The target is the Panacea domain-containing protein from Megamonas funiformis.

Target sequence: MKYSALDIVHYIITYSCEMNMRITNLRLQKLLYFIQQEYLKDYGKPLFFDDICAWKYGPVVPNVYYIYSGYGGLPILNKYESNLPNEIKKIY

Starting antibody Fv, each chain numbered sequentially: VH: EVQLVESGGGLVQPGGSLRLSCAASGFTISNAIMHWVRQAPGKGLEWVAYIMVDADYTSYADSVKGRFTISADTSKNTAYLQMNSLRAEDTAVYYCARLEFPLTPNTGPYLAYWGQGTLVTVSS VL: DIQMTQSPSSLSASVGDRVTITCRASQSIYNYLAWYQQKPGKAPKLLIYSASTLQSGVPSRFSGSRSGTDFTLTISSLQPEDFATYYCQQLYNSASSTFGQGTKVEIK

Predicted starting complex, target first:
């Protein structure tokens, strides 16, 4: 199964909000980078197919940044229905 | 009041160039995501490009990659579309639009604010 | 690329009719879909965002719904000012913010 970065993000944001762990757009980007690198190390293939770009302030998945740009530096407060398998969820 | 006013359209020969402007008022484009959308006569809407101004990040439709460049000048509160190597199929009304992001849960972005468009005709 | 297949391409209806327009996405786009109305010579106007949320100032006779990758715009009782062309747009993948081909609604 191929995942988009947004599939992973929907889970991360929902879990973070349920655990009262505030997450901002830029922190989300750093976490996406970390998760992808750990998955590559463990499985030899990427978790999500989106490219990670090098921006001035660090690694960014442009489509994820785009979707949450309206928050600016504020915590993202949202809840999504996640369709990720349990083995993928434990990476976070 | 948010307003977007396009300008710079006109008649140009194939292979020529034009620069379109999108003058914004009622908001500051420095934090905005600006889009260009075009519509050929009698045809549907076609997305062309966007710029995330604060990130200086751009994205283009395949049909215009390498020929068109979107940019912004925050001091003039204006977005631009530089169109080079124009072809007959680029003939269209060109709209600029601003992306809107609701902060309410379970929502996504949309294009709420549109200019009235500027006509580009590419003809020999 | 995400393909948006809009149907029908045109329809004729009478004032008071219920009108239904559909868009199908070639893959999941969640609720990242907007509906626009465009009258001749005018810029598009946003009607619905996030698949089903009515934009402020849009009459309540307009509604949107989602079932999986199928999206529907409904006009519950068509009015004379509603004859226009309607477009859907996916905003899930920002690199190809793809529109449907449009539906022209004509009054009989």
């Amino acid at each position: 199964m191929k995942y988009s970065a947004l599939d992973i993000v929907h889970y991360i944001i929902t879990y973070s909000c349920e655990m009262n762990m505030r997450i901002t757009n830029l922190r989300l980007q750093k976490l996406l980078y970390f998760i992808q690198q750990e998955y590559l190390k463990d499985y030899g293939k990427p978790l999500f197919f989106d490219d990670i770009c090098a921006w001035k302030y660090g690694p960014v998945v442009p489509n994820v940044y785009y979707i949450y740009s309206g928050y600016g530096g504020l915590p993202i407060l949202n809840k999504y229905e996640s369709n990720l398998p349990n083995e993928i969820k434990k990476i976070y | 009041e948010v307003q977007l006013v396009e300008s710079g359209g006109g008649l140009v020969q194939p292979g020529g160039s034009l620069r379109l402007s999108c003058a914004a008022s009622g908001f500051t484009i420095s934090n905005a995501i600006m889009h260009w959308v075009r519509q050929a006569p009698g045809k549907g809407l076609e997305w062309v490009a966007y710029i995330m101004v604060d990130a200086d990040y751009t994205s283009y439709a395949d049909s215009v990659k390498g020929r068109f460049t979107i940019s912004a000048d925050t001091s003039k509160n204006t977005a631009y579309l530089q169109m080079n190597s124009l072809r007959a199929e680029d003939t269209a009304v060109y709209y600029c639009a601003r992306l809107e992001f609701p902060l309410t849960p379970n929502t996504g972005p949309y294009l709420a604010y549109w200019g009235q468009g500027t006509l580009v005709t590419v003809s020999s | 690329d995400i393909q948006m297949t809009q149907s029908p391409s045109s329809l004729s209806a009478s004032v008071g009719d219920r009108v239904t327009i559909t868009c199908r996405a070639s893959q999941s786009i969640y609720n990242y879909l907007a509906w626009y109305q465009q009258k001749p010579g005018k810029a598009p106007k946003l009607l619905i965002y996030s698949a089903s949320t009515l934009q402020s100032g849009v009459p309540s006779r307009f509604s949107g719904s989602r079932s999986g990758t199928d999206f529907t715009l409904t006009i519950s009782s068509l009015q004379p000012e509603d004859f226009a062309t309607y477009y859907c747009q996916q905003l899930y993948n920002s690199a190809s913010s793809t529109f449907g081909q449009g539906t022209k609604v004509e009054i009989k």

None of these binders has been made or tested; all structures and effects on binding are computed predictions.

## Variant 1

True or false: heavy L103P with light S94P boosts predicted affinity.

Prediction: False; it falls sharply, and the variant has no reliable binding pose. In the starting template, heavy Leu103 lies against target Gly70 and Tyr71 and hydrogen-bonds to Tyr71 through its backbone. Light Ser94, beside target Tyr66, bonds to Asn63 through both backbone and side chain. Proline lacks a backbone NH and restricts loop shape, so either substitution could be responsible.

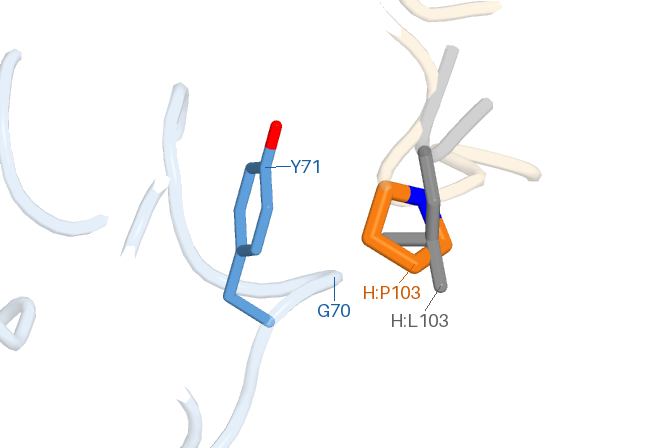
Heavy L103P near target Gly70 and Tyr71, with the old side chain gray, the new one orange and target residues blue. These views use one predicted model apiece and draw its polar contacts as dashes; some don't hold up in repeat predictions, and the text doesn't count them.

## Variant 2

Does heavy F101T compromise modelled binding?

Prediction: It doesn't; it strengthens it. Heavy Phe101 rests against target Tyr66, Ile67, Ser69 and Gly70. Threonine instead hydrogen-bonds to Ser69 and the Gly70 backbone, while heavy Pro109 gains contact with Tyr66. This stretch of helix seems to favor a polar partner. The variant becomes the template.

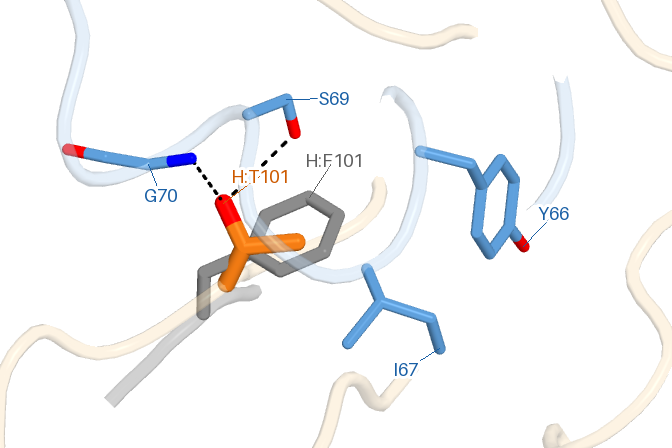
Heavy F101T with target Tyr66, Ile67, Ser69 and Gly70.

## Variant 3

Is light Y30K with light Y32H deleterious to predicted binding?

Prediction: Yes, severely, and no dependable pose emerges. Light Tyr30 hydrogen-bonds to target Asp7 and leans on His10; light Tyr32 bonds to His10 and covers Leu6 and Ile67. Lysine and histidine probably cannot reproduce this pairing of broad rings and far-reaching hydroxyls, though their separate effects are unknown.

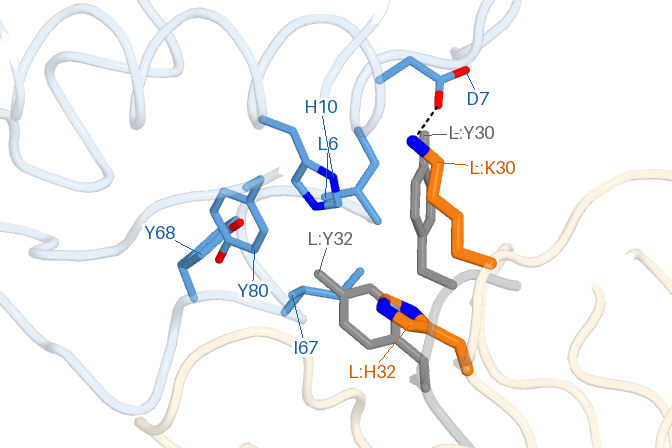
Light Y30K and Y32H near target Leu6, Asp7, His10 and Ile67.

## Variant 4

For computed binding, is light Y92S with light S94R an upgrade or a downgrade?

Prediction: A downgrade. Light Tyr92 hydrogen-bonds to target Ser4, covers Leu6 and makes a backbone bond to Asn63, which light Ser94 also holds. Serine at 92 only grazes Leu6 and Asn63, and arginine at 94 only brushes Asn63. Light Tyr30 picks up Ser4, Leu6 and the Asp7 backbone, apparently too little compensation.

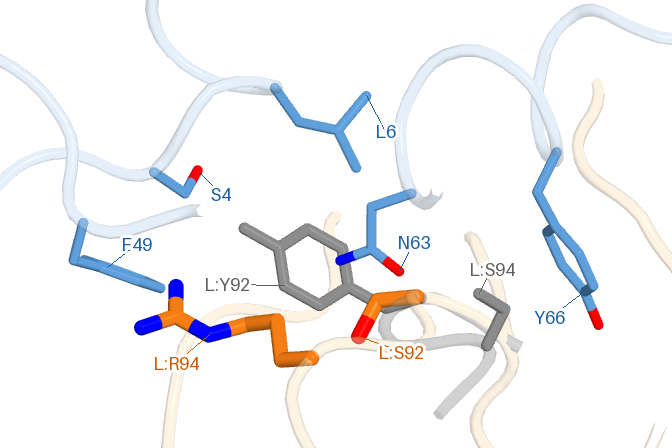
Light Y92S and S94R near target Ser4, Leu6, Asn63 and Tyr66.

## Variant 5

True or false: heavy H35I with heavy T101S raises expected affinity.

Prediction: False; it drops steeply. Heavy His35 touches and hydrogen-bonds to target Tyr66, whereas isoleucine makes no lasting contact. Heavy Ser101 keeps the Ser69 bond and trades the Gly70 backbone for that of Tyr66. Heavy Tyr50 loses Tyr66, heavy Pro109 loses Ile67, and light Ser94 loses a bond to Asn63. Removing His35 looks the likelier cause, but it is not tried alone.

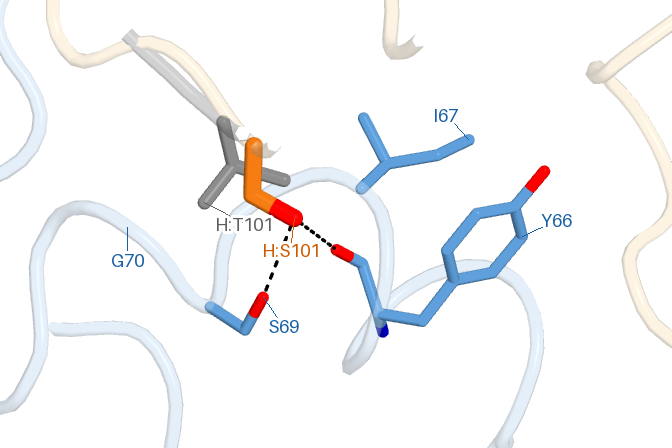
Heavy T101S with target Tyr66, Ile67, Ser69 and Gly70.

## Variant 6

Does heavy T107N with light L91H compromise predicted binding?

Prediction: No, it improves it. Heavy Thr107 only skims target Asn78, while asparagine hydrogen-bonds to Tyr80. Light Leu91 scarcely meets target Tyr66 and Ile67, while histidine bonds to Tyr66. These gains seem to outweigh the lost bonds from heavy Thr101 to Gly70 and heavy Asn106 to Asn78. The substitutions share the credit, and both enter the template.

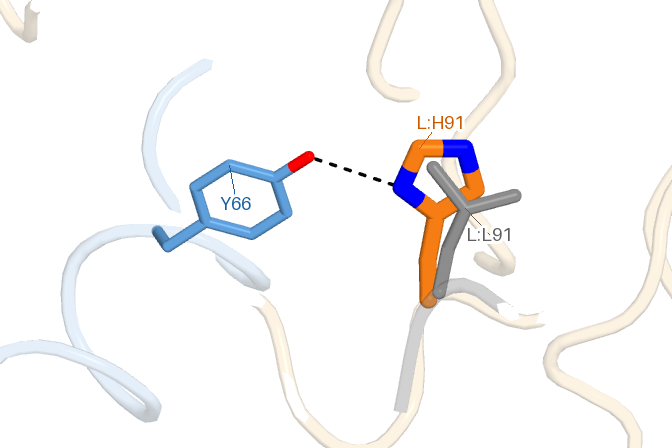
Light L91H beside target Tyr66.

## Variant 7

Is heavy Y57D with light Y32G deleterious in the model?

Prediction: Yes, strongly, leaving no trustworthy pose. Heavy Tyr57 lies against target Trp55 and Pro62, a nonpolar surface unlikely to welcome aspartate. Glycine removes the light Tyr32 side chain that holds target His10 and Ile67. Either loss may matter.

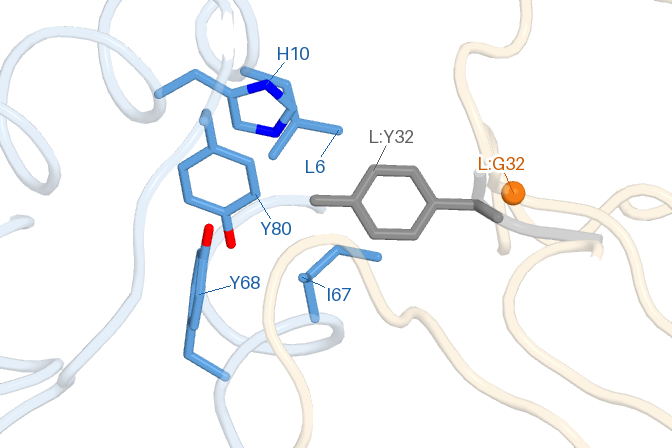
Light Y32G, laid onto the earlier design's pose, near target Leu6, His10 and Ile67.

## Variant 8

Is heavy T101H an upgrade or a downgrade for predicted binding?

Prediction: Neither; it is a sideways move. In this template, heavy Thr101 simply rests on target Gly70. Histidine keeps that contact and bonds to Ser69 and the Tyr66 backbone, and heavy Asn106 regains Asn78. The contacts do not explain why this brings no clear gain. The template keeps threonine.

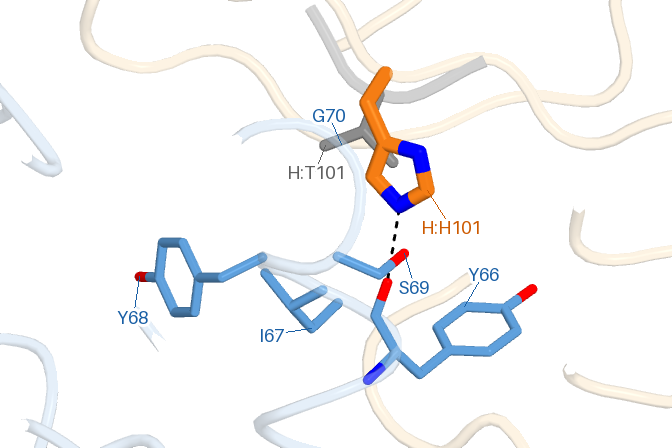
Heavy T101H with target Tyr66, Ser69 and Gly70.

## Variant 9

True or false: heavy T101H with heavy L103P boosts modelled affinity.

Prediction: True, it goes up. Where heavy Thr101 meets only target Gly70, histidine also touches Tyr71 and bonds to the backbone of Tyr66 and Ile67. Heavy Pro103 has less contact with Tyr71 than leucine does, but heavy Pro102 and Thr104 gain backbone bonds to that tyrosine, and heavy Pro105 settles against it.

Since T101H alone is neutral, L103P makes the difference here, perhaps by shaping the loop around Tyr71. That casts suspicion on light S94P in variant 1, although the template differs. Both substitutions are carried forward.

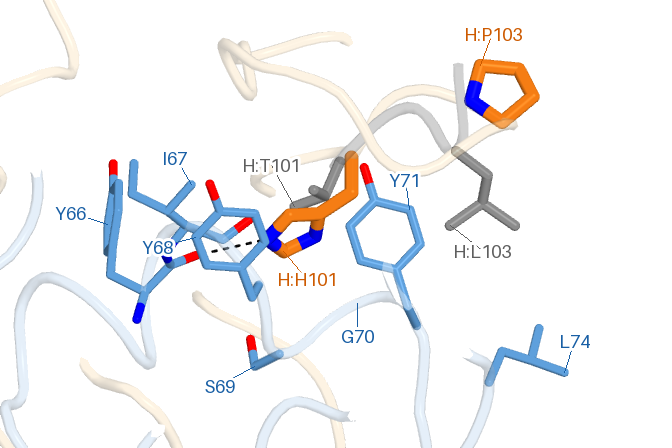
Heavy T101H and L103P near target Tyr66, Ile67, Gly70 and Tyr71.

## Variant 10

Does light S97G compromise computed binding?

Prediction: No, it stays about the same. Light Ser97 only grazes target Tyr66, and glycine makes no persistent contact, so there is apparently little to lose. The template is unchanged.

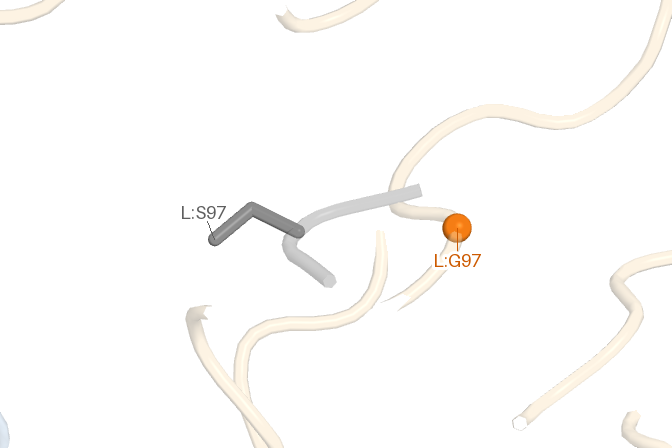
Light S97G, with the old binder laid onto the new pose and no target residue close enough to draw.

## Variant 11

Is heavy P105D with light Y32V deleterious to expected binding?

Prediction: Yes, it weakens it. Heavy Pro105 sits against target Tyr71 and Ile76; aspartate meets Asn78 instead, and heavy His101, Pro102 and Thr104 lose their contacts with Tyr71. Valine at light 32 gives up the tyrosine's hold on target Leu6 and His10 and hardly reaches Ile67. Either substitution could contribute.

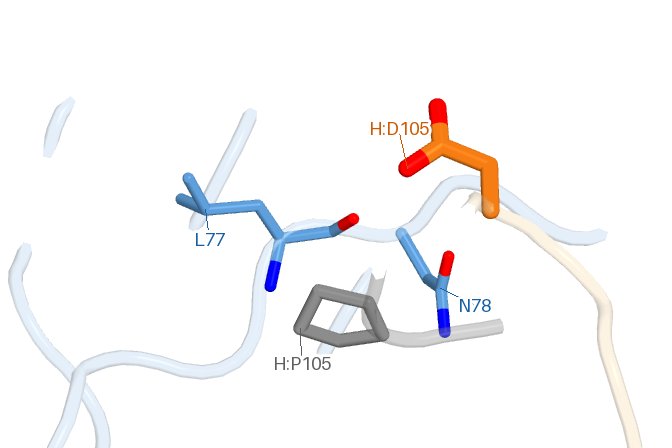
Heavy P105D near target Leu77 and Asn78, with the old binder laid onto the new pose.

## Variant 12

For modelled binding, is heavy D54V with heavy P109W an upgrade or a downgrade?

Prediction: A major downgrade, with no credible pose. Heavy Asp54 hydrogen-bonds to target Tyr65, which valine's side chain cannot do. Heavy Pro109 fits against target Tyr66 and Ile67, where tryptophan may be too bulky. The two effects cannot be separated.

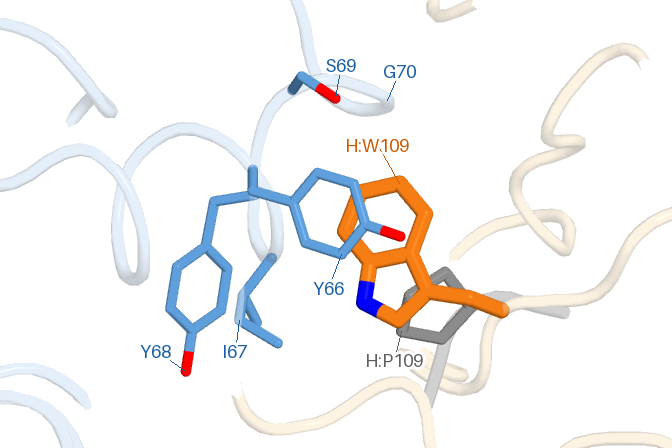
Heavy P109W near target Tyr66 and Ile67.

## Variant 13

True or false: heavy P105N increases predicted affinity.

Prediction: False; it stays roughly level, and proline is retained. Asparagine exchanges proline's fit against target Tyr71 and Ile76 for glancing contact with Tyr71 and Asn78. Heavy His101, Pro102 and Thr104 lose their Tyr71 contacts, but heavy Asn106 gains a backbone bond there, which may compensate. Similar losses occur in variant 11, hinting that light Y32V is the costlier substitution there, though aspartate's charge could also matter.

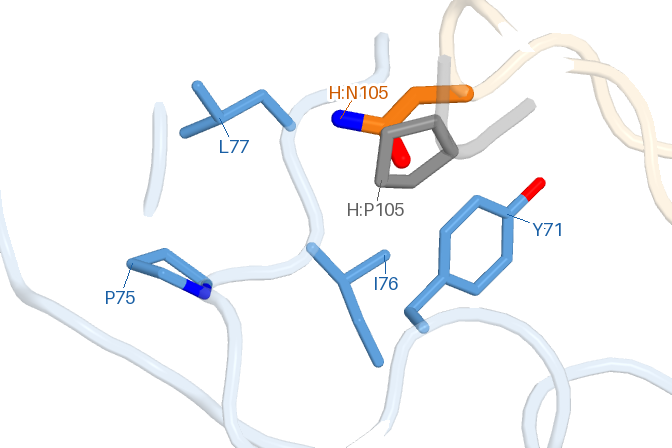
Heavy P105N near target Tyr71 and Ile76.

## Variant 14

Does heavy Y57I with light Y32R compromise expected binding?

Prediction: Yes, badly, and the pose becomes uncertain. Isoleucine is nonpolar but lacks the flat ring that heavy Tyr57 sets against target Trp55 and Pro62. Arginine puts a flexible, charged chain where light Tyr32 covers target Leu6, His10 and Ile67. Both changes plausibly spoil the fit.

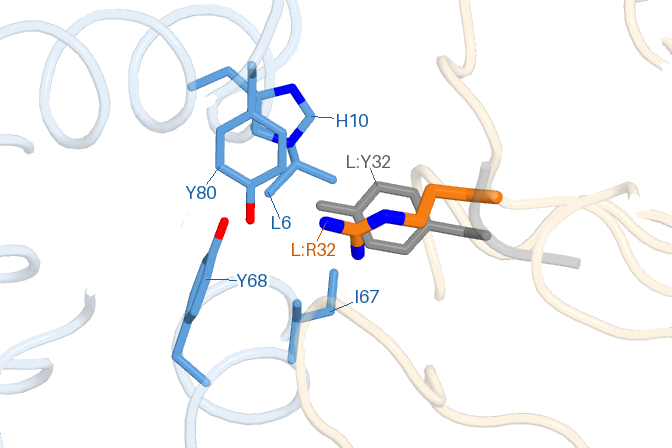
Light Y32R near target Leu6, His10 and Ile67.

## Variant 15

Is light Y32R alone deleterious to predicted binding?

Prediction: Yes, though less so than in variant 14. Arginine still bonds to target His10 and touches Ile67, and it adds a bond to Tyr68, but it lacks tyrosine's packing against Leu6 and His10. Hydrogen bonds apparently cannot replace the ring. The comparison also implies that heavy Y57I adds damage in variant 14. Tyrosine stays.

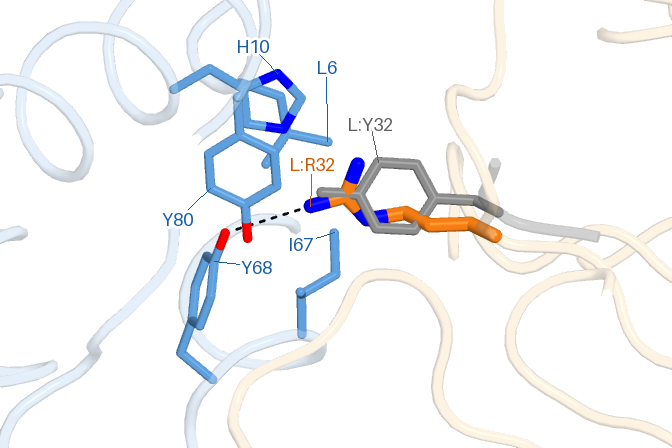
Light Y32R with target Leu6, His10, Ile67 and Tyr68.

## Variant 16

Is light Y32N an upgrade or a downgrade for computed binding?

Prediction: A downgrade. Asparagine loses light Tyr32's contacts with target Leu6 and His10 and only brushes Ile67, while heavy Thr104 loses its bond to Tyr71. The side chain seems too small to span this site, and the template again keeps tyrosine.

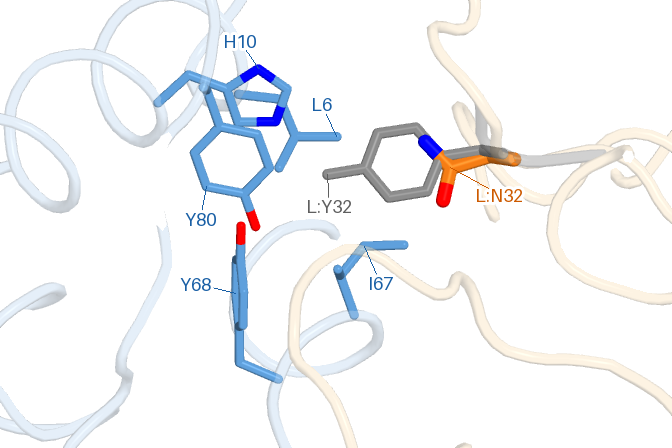
Light Y32N near target Leu6, His10 and Ile67.

## What the predictions favor

The best design is variant 9, carrying heavy F101H, L103P and T107N and light L91H. Its interface is modelled with confidence, and its predicted binding is far better than the starting antibody's.

Final sequence: VH: EVQLVESGGGLVQPGGSLRLSCAASGFTISNAIMHWVRQAPGKGLEWVAYIMVDADYTSYADSVKGRFTISADTSKNTAYLQMNSLRAEDTAVYYCARLEHPPTPNNGPYLAYWGQGTLVTVSS VL: DIQMTQSPSSLSASVGDRVTITCRASQSIYNYLAWYQQKPGKAPKLLIYSASTLQSGVPSRFSGSRSGTDFTLTISSLQPEDFATYYCQQHYNSASSTFGQGTKVEIK

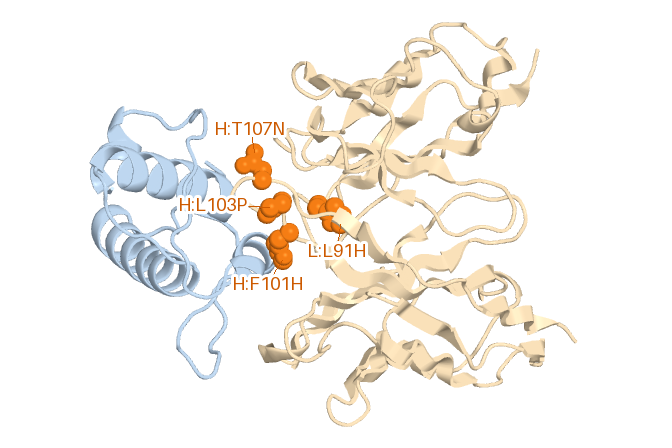
The final complex, with the target pale blue, the binder pale orange and side chains that differ from the start as orange spheres.

The predictions favor surrounding target Tyr66 with both polar and nonpolar partners. Heavy His35 and light His91 hydrogen-bond to it, while heavy Ile33, Tyr50, Met52, Leu99 and Pro109 enclose it. Along target Tyr66 to Tyr71, they favor a hydrogen-bonding side chain at heavy 101 and, alongside histidine there, proline at heavy 103, with the neighboring backbone engaging Tyr71.

On the flanks they favor tyrosines: light Tyr32 over target Leu6, His10 and Ile67, and heavy Tyr57 over Trp55 and Pro62. Light Tyr30 at target Asp7, light Tyr92 and Ser94 at Asn63, and heavy Asp54 at Tyr65 also appear worth keeping, though they are changed only in pairs. Light 97 tolerates glycine, and heavy 105 tolerates asparagine.

The clearest thing to avoid is replacing light Tyr32 with a smaller or charged side chain. On less direct evidence, the predictions also discourage losing the ring at heavy 57, removing hydrogen-bond partners of target Tyr66 or Asn63, and adding bulk at heavy 109.